# Fitting a nanobody to a LuxR family regulator

How can one binder suit both oily helical side chains and loops whose exposed backbone and charged groups need polar partners? That is the problem posed by this site on a LuxR family transcriptional regulator from Rhodospirillales.

Target sequence: MNDGQADIPSLTPREKQCLTHLALGLRVQELADRIGISTKTAEKQIASARKKLGAATRDQAVAIAINLKLI

Starting nanobody: QVQLVESGGGVVQPGRSLRLSCAASGFLSDFNILGWYRQAPGKQRELVARIIVEFDATNYADSVKGRFTISRDNSKNTMYLQMNSLKPEDTAVYYCAAKKVYSGGGDEMYWGQGTQVTVSS

Backbone model:
Amino acid sequence: MNDGQADIPSLTPREKQCLTHLALGLRVQELADRIGISTKTAEKQIASARKKLGAATRDQAVAIAINLKLI
Amino acid sequence: QVQLVESGGGVVQPGRSLRLSCAASGFLSDFNILGWYRQAPGKQRELVARIIVEFDATNYADSVKGRFTISRDNSKNTMYLQMNSLKPEDTAVYYCAAKKVYSGGGDEMYWGQGTQVTVSS
């Protein structure tokens, strides 16, 4: 945790990739293929990002990430 | 320049409650993120609770989930931390904080001066 600058949720590069592809309209299977990971792994990354952002839905996680300039 | 001022700290027995307030000189709705942090002696400052303002999305440290609640009252430019079922390990200086994220990707973080919370029998 970064004390003075750890106030924004810290998304991993993989979590950001997944949210970015969701924002572009890709389905989970499509983004997993493009990134080179399994669908199950992509789903875990999206769920982790959603939890970190406090988002109620996957769509809200994308919206929050854009709003905070994380993607 | 926005100023944040905490109040409501004190000494309480374990199991009791406190409510912290953080008054802002500017509008809380102008910030992207509002939060409470705490720092115990000899430890790093840690996130306690935050709210992503536009979405009203909240996050809590695992150690306080179910016991603490962050909230705000925009009409009073004040945010709150309701702390229930207090434990000695909650003893710390509590800071309110606010963050503005700019369209260019930069950000600016504002901190209060802190208020002491001591939980002891």
């Amino acid at each position: 945790m970064n004390d003075g600058q750890a106030d924004i949720p810290s998304l991993t590069p993989r979590e950001k990739q997944c949210l970015t592809h969701l924002a572009l309209g890709l389905r989970v299977q499509e983004l997993a293929d493009r990134i080179g990971i399994s669908t199950k792994t992509a789903e875990k990354q999206i769920a982790s990002a959603r939890k970190k952002l406090g988002a109620a839905t996957r769509d809200q996680a994308v919206a929050i990430a854009i709003n905070l300039k994380l993607i | 320049q926005v100023q944040l001022v905490e109040s409501g700290g004190g000494v309480v027995q374990p199991g009791r409650s406190l409510r912290l307030s953080c008054a802002a000189s500017g509008f809380l709705s102008d910030f992207n993120i509002l939060g409470w942090y705490r720092q115990a002696p000899g430890k790093q400052r840690e996130l306690v609770a935050r709210i992503i303002v536009e979405f009203d999305a909240t996050n809590y440290a695992d150690s306080v989930k179910g016991r603490f609640t962050i909230s705000r009252d925009n009409s009073k430019n004040t945010m709150y931390l309701q702390m229930n079922s207090l434990k000695p390990e909650d003893t710390a200086v509590y800071y309110c904080a606010a963050k503005k994220v700019y369209s260019g990707g930069g950000d600016e973080m504002y901190w209060g001066q802190g208020t002491q919370v001591t939980v002891s029998s």

All structures and binding outcomes here are computed predictions, and none has been measured. Residues are numbered sequentially along each chain, not by an antibody scheme. Mutations are always in the binder, whose binding loops are called CDRs.

## Step 1: K99R

What happens when CDR3's lysine becomes arginine?

Predicted affinity is essentially unchanged, so the starting sequence remains the working design. Both side chains rest against target Ile8, and arginine adds a salt bridge to target Asp7. The cost of pulling these charges out of water may cancel the benefit of pairing them.

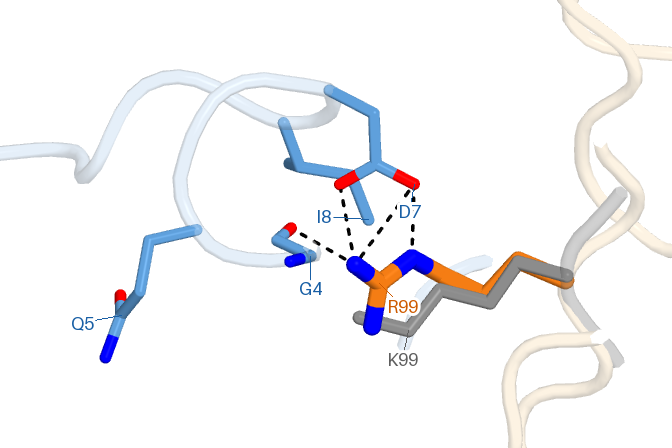
K99R near target Asp7 and Ile8, with the old side chain gray, the new one orange and target residues blue. Here and below, any dashes link polar atoms that lie close in one sampled model; the description keeps to bonds found in a majority of the models.

## Step 2: K99V

How does a small, uncharged valine fare there?

It ranks better and is carried forward. Valine keeps the contact with target Ile8, plausibly suiting that hydrocarbon side chain without bringing a charge along. Elsewhere, binder Asn32 gains a hydrogen bond to target Asn67, which may contribute.

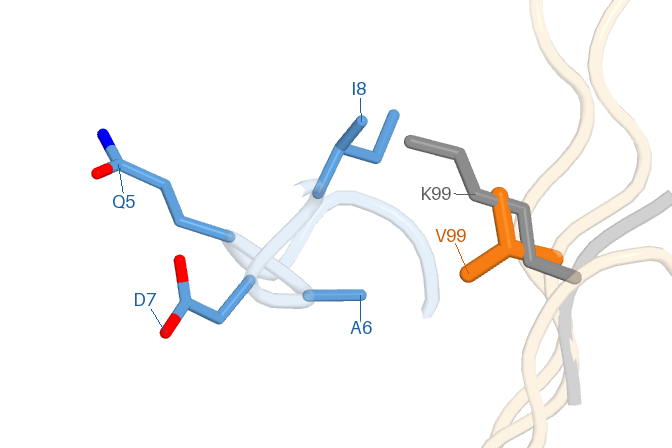
K99V beside target Ala6, Asp7 and Ile8.

## Step 3: E54R, V99K and G106V

What if a CDR2 charge is reversed while CDR3 regains lysine and trades glycine for valine?

Predicted affinity decreases sharply. In the working design, Glu54 hydrogen-bonds to target Asn67, Val99 meets target Ile8, and binder Gly106 has no consistent partner. The variant cannot be placed reliably on the target, and no single mutation can be blamed.

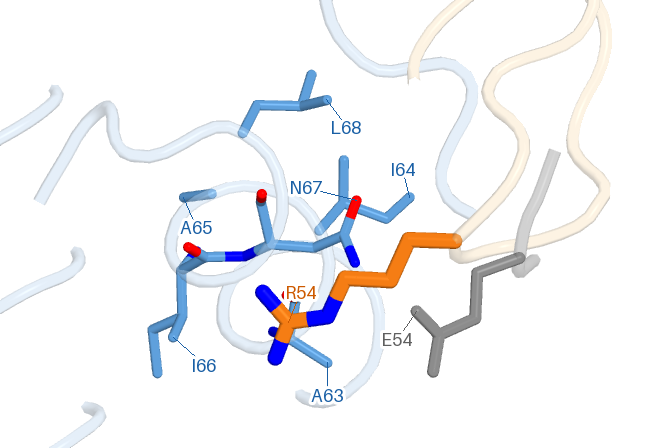
E54R overlaid on the earlier pose, near target Ala63, Ile64 and Asn67.

## Step 4: N32E

What does an acid do in place of CDR1's asparagine?

It is predicted to destabilize the complex greatly, leaving no dependable binding geometry. Binder Asn32 hydrogen-bonds to target Asn67 and lies against target Leu68. Glutamate is longer, charged and unable to donate a hydrogen bond, any of which could fit poorly here.

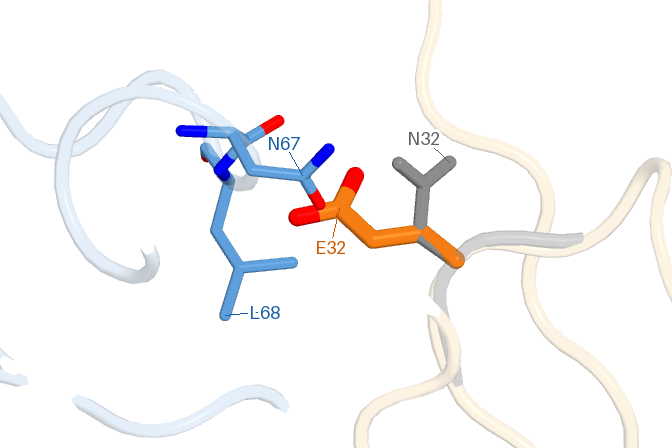
N32E superimposed on the earlier pose, beside target Asn67 and Leu68.

## Step 5: F55Y, T58Y and S103N

How do two tyrosines in CDR2 combine with an asparagine in CDR3?

The combination ranks far worse, and its placement is uncertain. Binder Phe55 covers target Gln60, Ala63, Ile64 and Asn67, while binder Thr58 and Ser103 only graze target Gly54 and Lys69, respectively. Burying a hydroxyl at position 55 could be costly, but that mutation is not tested alone.

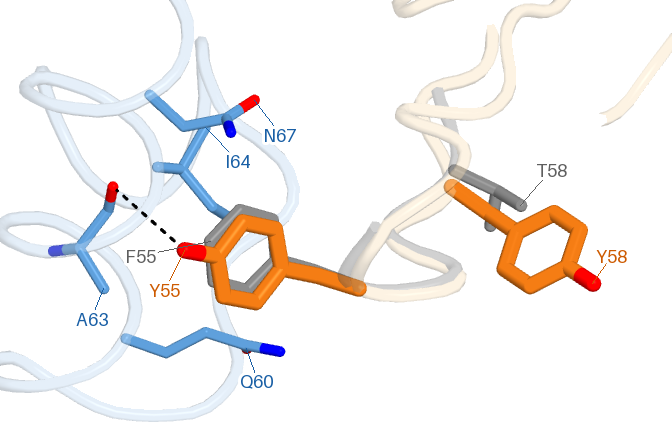
F55Y and T58Y with target Gln60, Ala63, Ile64 and Asn67.

## Step 6: A57T

What follows when CDR2's alanine grows into threonine?

The predicted effect is strongly negative, with no convincing bound arrangement. Binder Ala57 sits against target Gly54, where a branched side chain may lack room so close to the backbone.

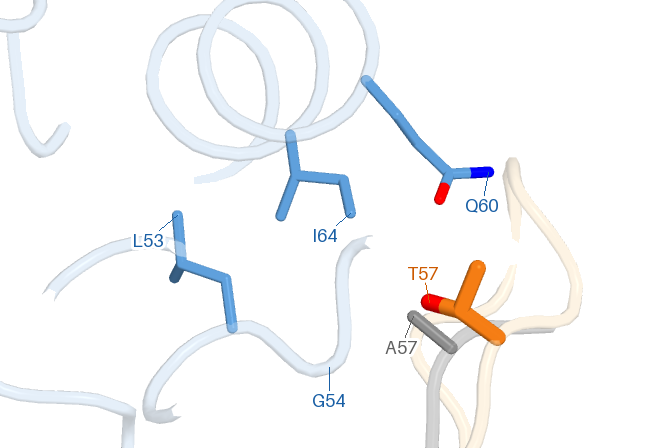
A57T near target Leu53, Gly54 and Gln60.

## Step 7: R50M, I52W and A57H

What if CDR2 loses an arginine and gains two rings?

This variant ranks far worse and has no trustworthy pose. Binder Arg50 forms a salt bridge with target Asp7, bonds to the target backbone at Asp7 and Lys52, and touches Pro9. Binder Ile52 nestles among target Leu53, Ile64 and Leu68, while binder Ala57 meets target Gly54. Lost polar bonds and crowding are both plausible causes.

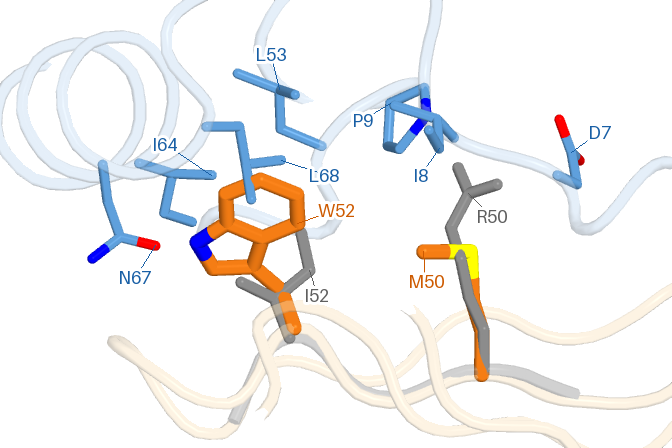
I52W and R50M overlaid on the earlier pose, near target Asp7, Pro9, Ile64 and Leu68.

## Step 8: D107M

How does methionine compare with aspartate in CDR3?

A large decrease in predicted affinity follows, and the binding mode becomes unclear. Binder Asp107 only brushes target Ile8, so its contacts do not explain the loss.

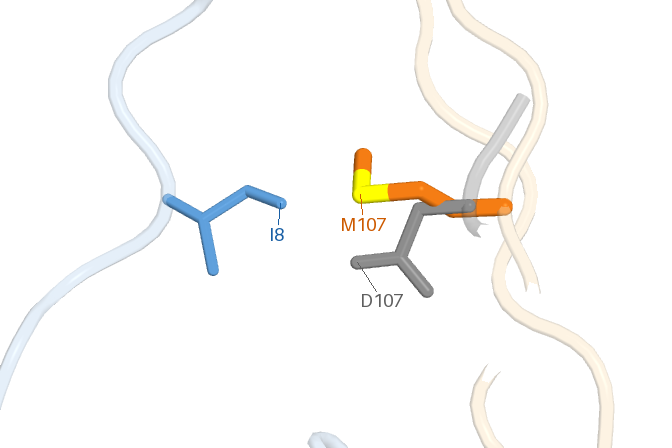
D107M placed on the earlier pose, next to target Ile8.

## Step 9: N59T

What comes of exchanging CDR2's asparagine for threonine?

The exchange is predicted to destabilize the complex severely, and no reliable pose emerges. Binder Asn59 hydrogen-bonds to the target backbone at Lys51 and Gly54. Threonine is also polar but may be too short to reach.

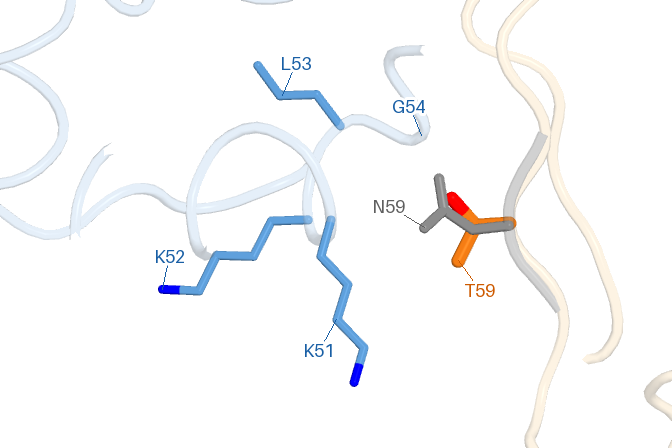
N59T superimposed on the earlier pose, along target Lys51 to Gly54.

## Step 10: M109S

What happens when CDR3's methionine shrinks to serine?

Predicted affinity increases, and Ser109 joins Val99 in the working design. Methionine lies against target Ala6 and Ile8, whereas serine merely skims target Gly4 and Ala6. Reduced contact does not itself explain the gain, though the target's loop may settle more easily beside a small polar residue.

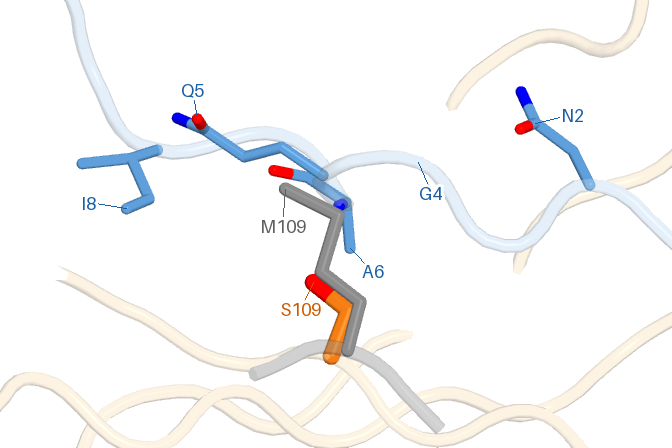
M109S beside target Gly4, Ala6 and Ile8.

## Step 11: V99R

With Ser109 in place, how does arginine compare with valine at binder position 99?

It ranks far worse, so valine stays. Arginine keeps the contacts with target Ala6 and Ile8 and bonds to the Ala6 backbone, while binder Asn59 gains a bond to the backbone of target Lys52. However, binder Asn32, Leu47 and Asp107 lose their packing against target Leu68, Asp7 and Ile8, respectively. These losses may outweigh the new bonds.

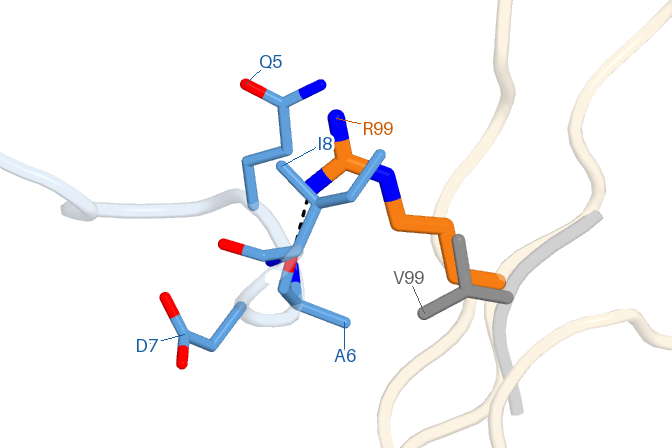
V99R alongside target Gln5, Ala6, Asp7 and Ile8.

## Step 12: I33L

Does moving a side-chain branch in CDR1 matter?

The predicted effect is negative, and the working design keeps isoleucine. Leucine still touches target Ile8 and Leu68 and adds Pro9, and binder Asn59 again reaches the backbone of target Lys52. Yet target Asp7 loses its salt bridge with binder Arg50 and its contact with binder Leu47, and binder Asn32 leaves target Leu68. The new shape seems to disturb its neighbors.

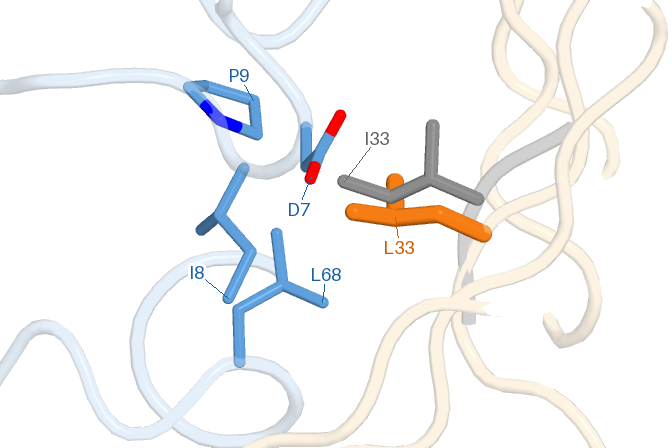
I33L among target Ile8, Pro9 and Leu68.

## Step 13: I33L, E54L and V99R

What if the previous two mutations come together with a leucine in CDR2?

The trio is predicted to stabilize the complex, and all three enter the working design. Binder Leu54 trades glutamate's hydrogen bond to target Asn67 for packing against target Ala63, Ile64 and Asn67. Binder Leu33 retains target Ile8 and Leu68, while binder Arg99 lies along target Gln5, Ala6 and Ile8 and bonds to the Ala6 backbone.

Binder Asp107, through its backbone, and Ser109 gain hydrogen bonds to target Gln5, although binder Phe55 and Asp107 lose contact with target Asn67 and Ile8, respectively. Leu54 plausibly suits the largely nonpolar helix face, but it is never tested alone. Credit belongs to the combination, which includes two mutations that rank worse separately.

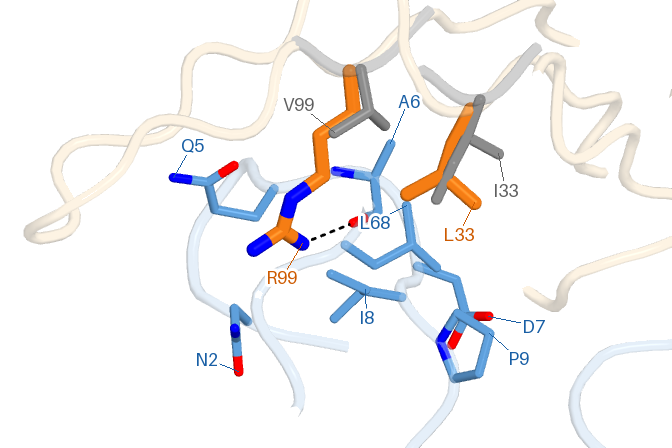
I33L and V99R with target Gln5, Ala6, Ile8 and Leu68.

## Step 14: L33I, D107N and S109D

What results from restoring CDR1's isoleucine while relocating a negative charge in CDR3?

Predicted affinity decreases steeply, and the binder's position becomes uncertain. In the working design, Leu33 touches target Ile8 and Leu68, and binder Asp107 and Ser109 bond to target Gln5. Ser109 also bonds to the backbone of target Ala6. Aspartate might upset this network, but the mutations' effects cannot be separated.

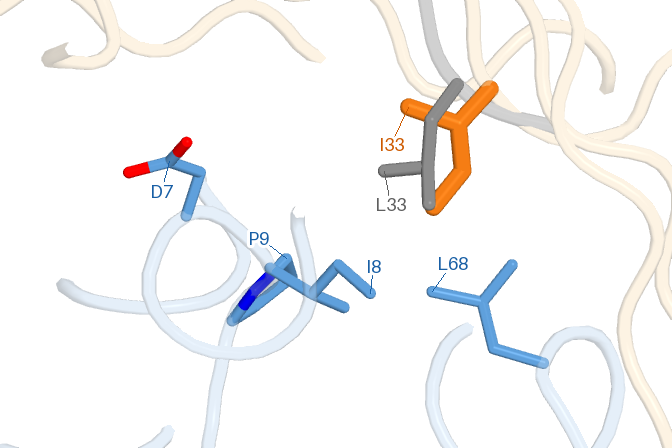
L33I near target Ile8, Pro9 and Leu68.

## Step 15: N59L

How does leucine fare in place of CDR2's asparagine?

It ranks far worse, without a credible bound structure. Binder Asn59 hydrogen-bonds to the backbone of target Lys51, which leucine's side chain cannot do. Together with the threonine result, this suggests that both the reach and the polarity of the amide matter.

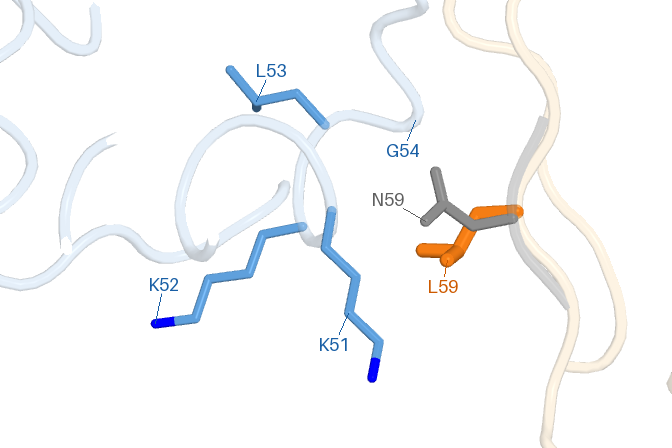
N59L overlaid on the earlier pose, along target Lys51 to Gly54.

## Step 16: R99L

What does leucine do in place of CDR3's arginine?

Its predicted effect is strongly negative, so arginine stays. Leucine still meets target Ala6 and Ile8 but gives up the Gln5 contact and the Ala6 backbone bond. Target Asp7 also loses its packing with binder Tyr37 and Leu47 and its salt bridge with binder Arg50. Since valine outranks arginine earlier, the preference here probably depends on shape and surroundings.

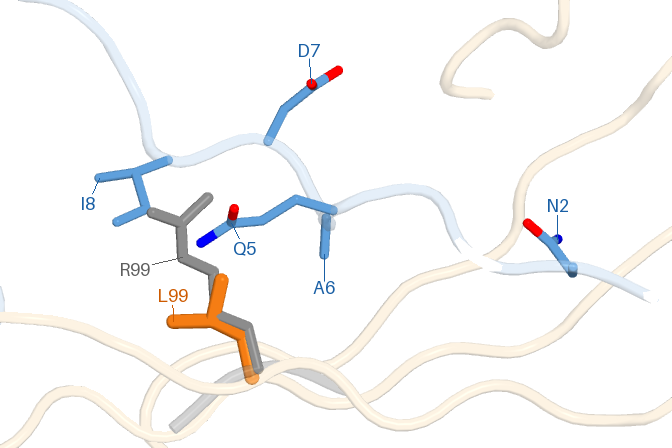
R99L beside target Gln5, Ala6, Asp7 and Ile8.

## The design with I33L, E54L, K99R and M109S

The best design comes from step 13. It ranks far better than the start, and its interface is predicted with confidence.

Its sequence: QVQLVESGGGVVQPGRSLRLSCAASGFLSDFNLLGWYRQAPGKQRELVARIIVLFDATNYADSVKGRFTISRDNSKNTMYLQMNSLKPEDTAVYYCAARKVYSGGGDESYWGQGTQVTVSS

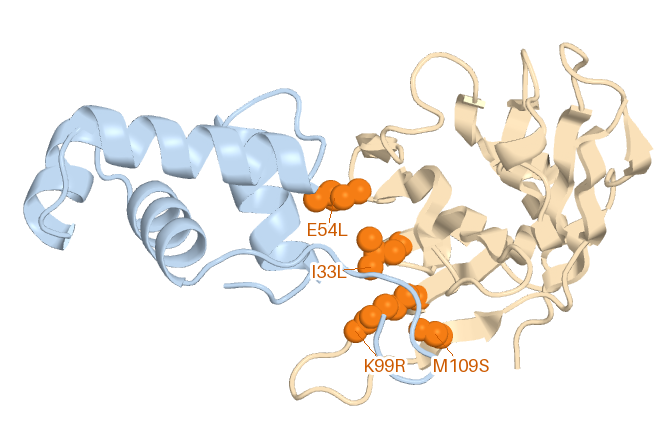
The whole complex, with the target pale blue, the binder pale orange and side chains that differ from the start as orange spheres.

## What does this target want from a binder?

Against the target's helical patch of Leu53, Ala63, Ile64 and Leu68, the predictions favor hydrophobic side chains, supplied by binder Leu33, Ile52, Leu54 and Phe55, with a small Ala57 beside target Gly54. Around that patch they favor well-placed polar groups: binder Asn32 for target Asn67, binder Asn59 for the backbone of target Lys51, and binder Arg50 for target Asp7, which framework Tyr37 and Leu47 also contact.

Along the target's N-terminal loop, the favored design uses Arg99, Asp107 and a small Ser109, although arginine comes out ahead only together with Leu33 and Leu54.

The predictions argue against glutamate at binder position 32, threonine at 57, methionine at 107 and loss of the amide at 59. They also suggest judging any new bond by what the rest of the interface gives up for it.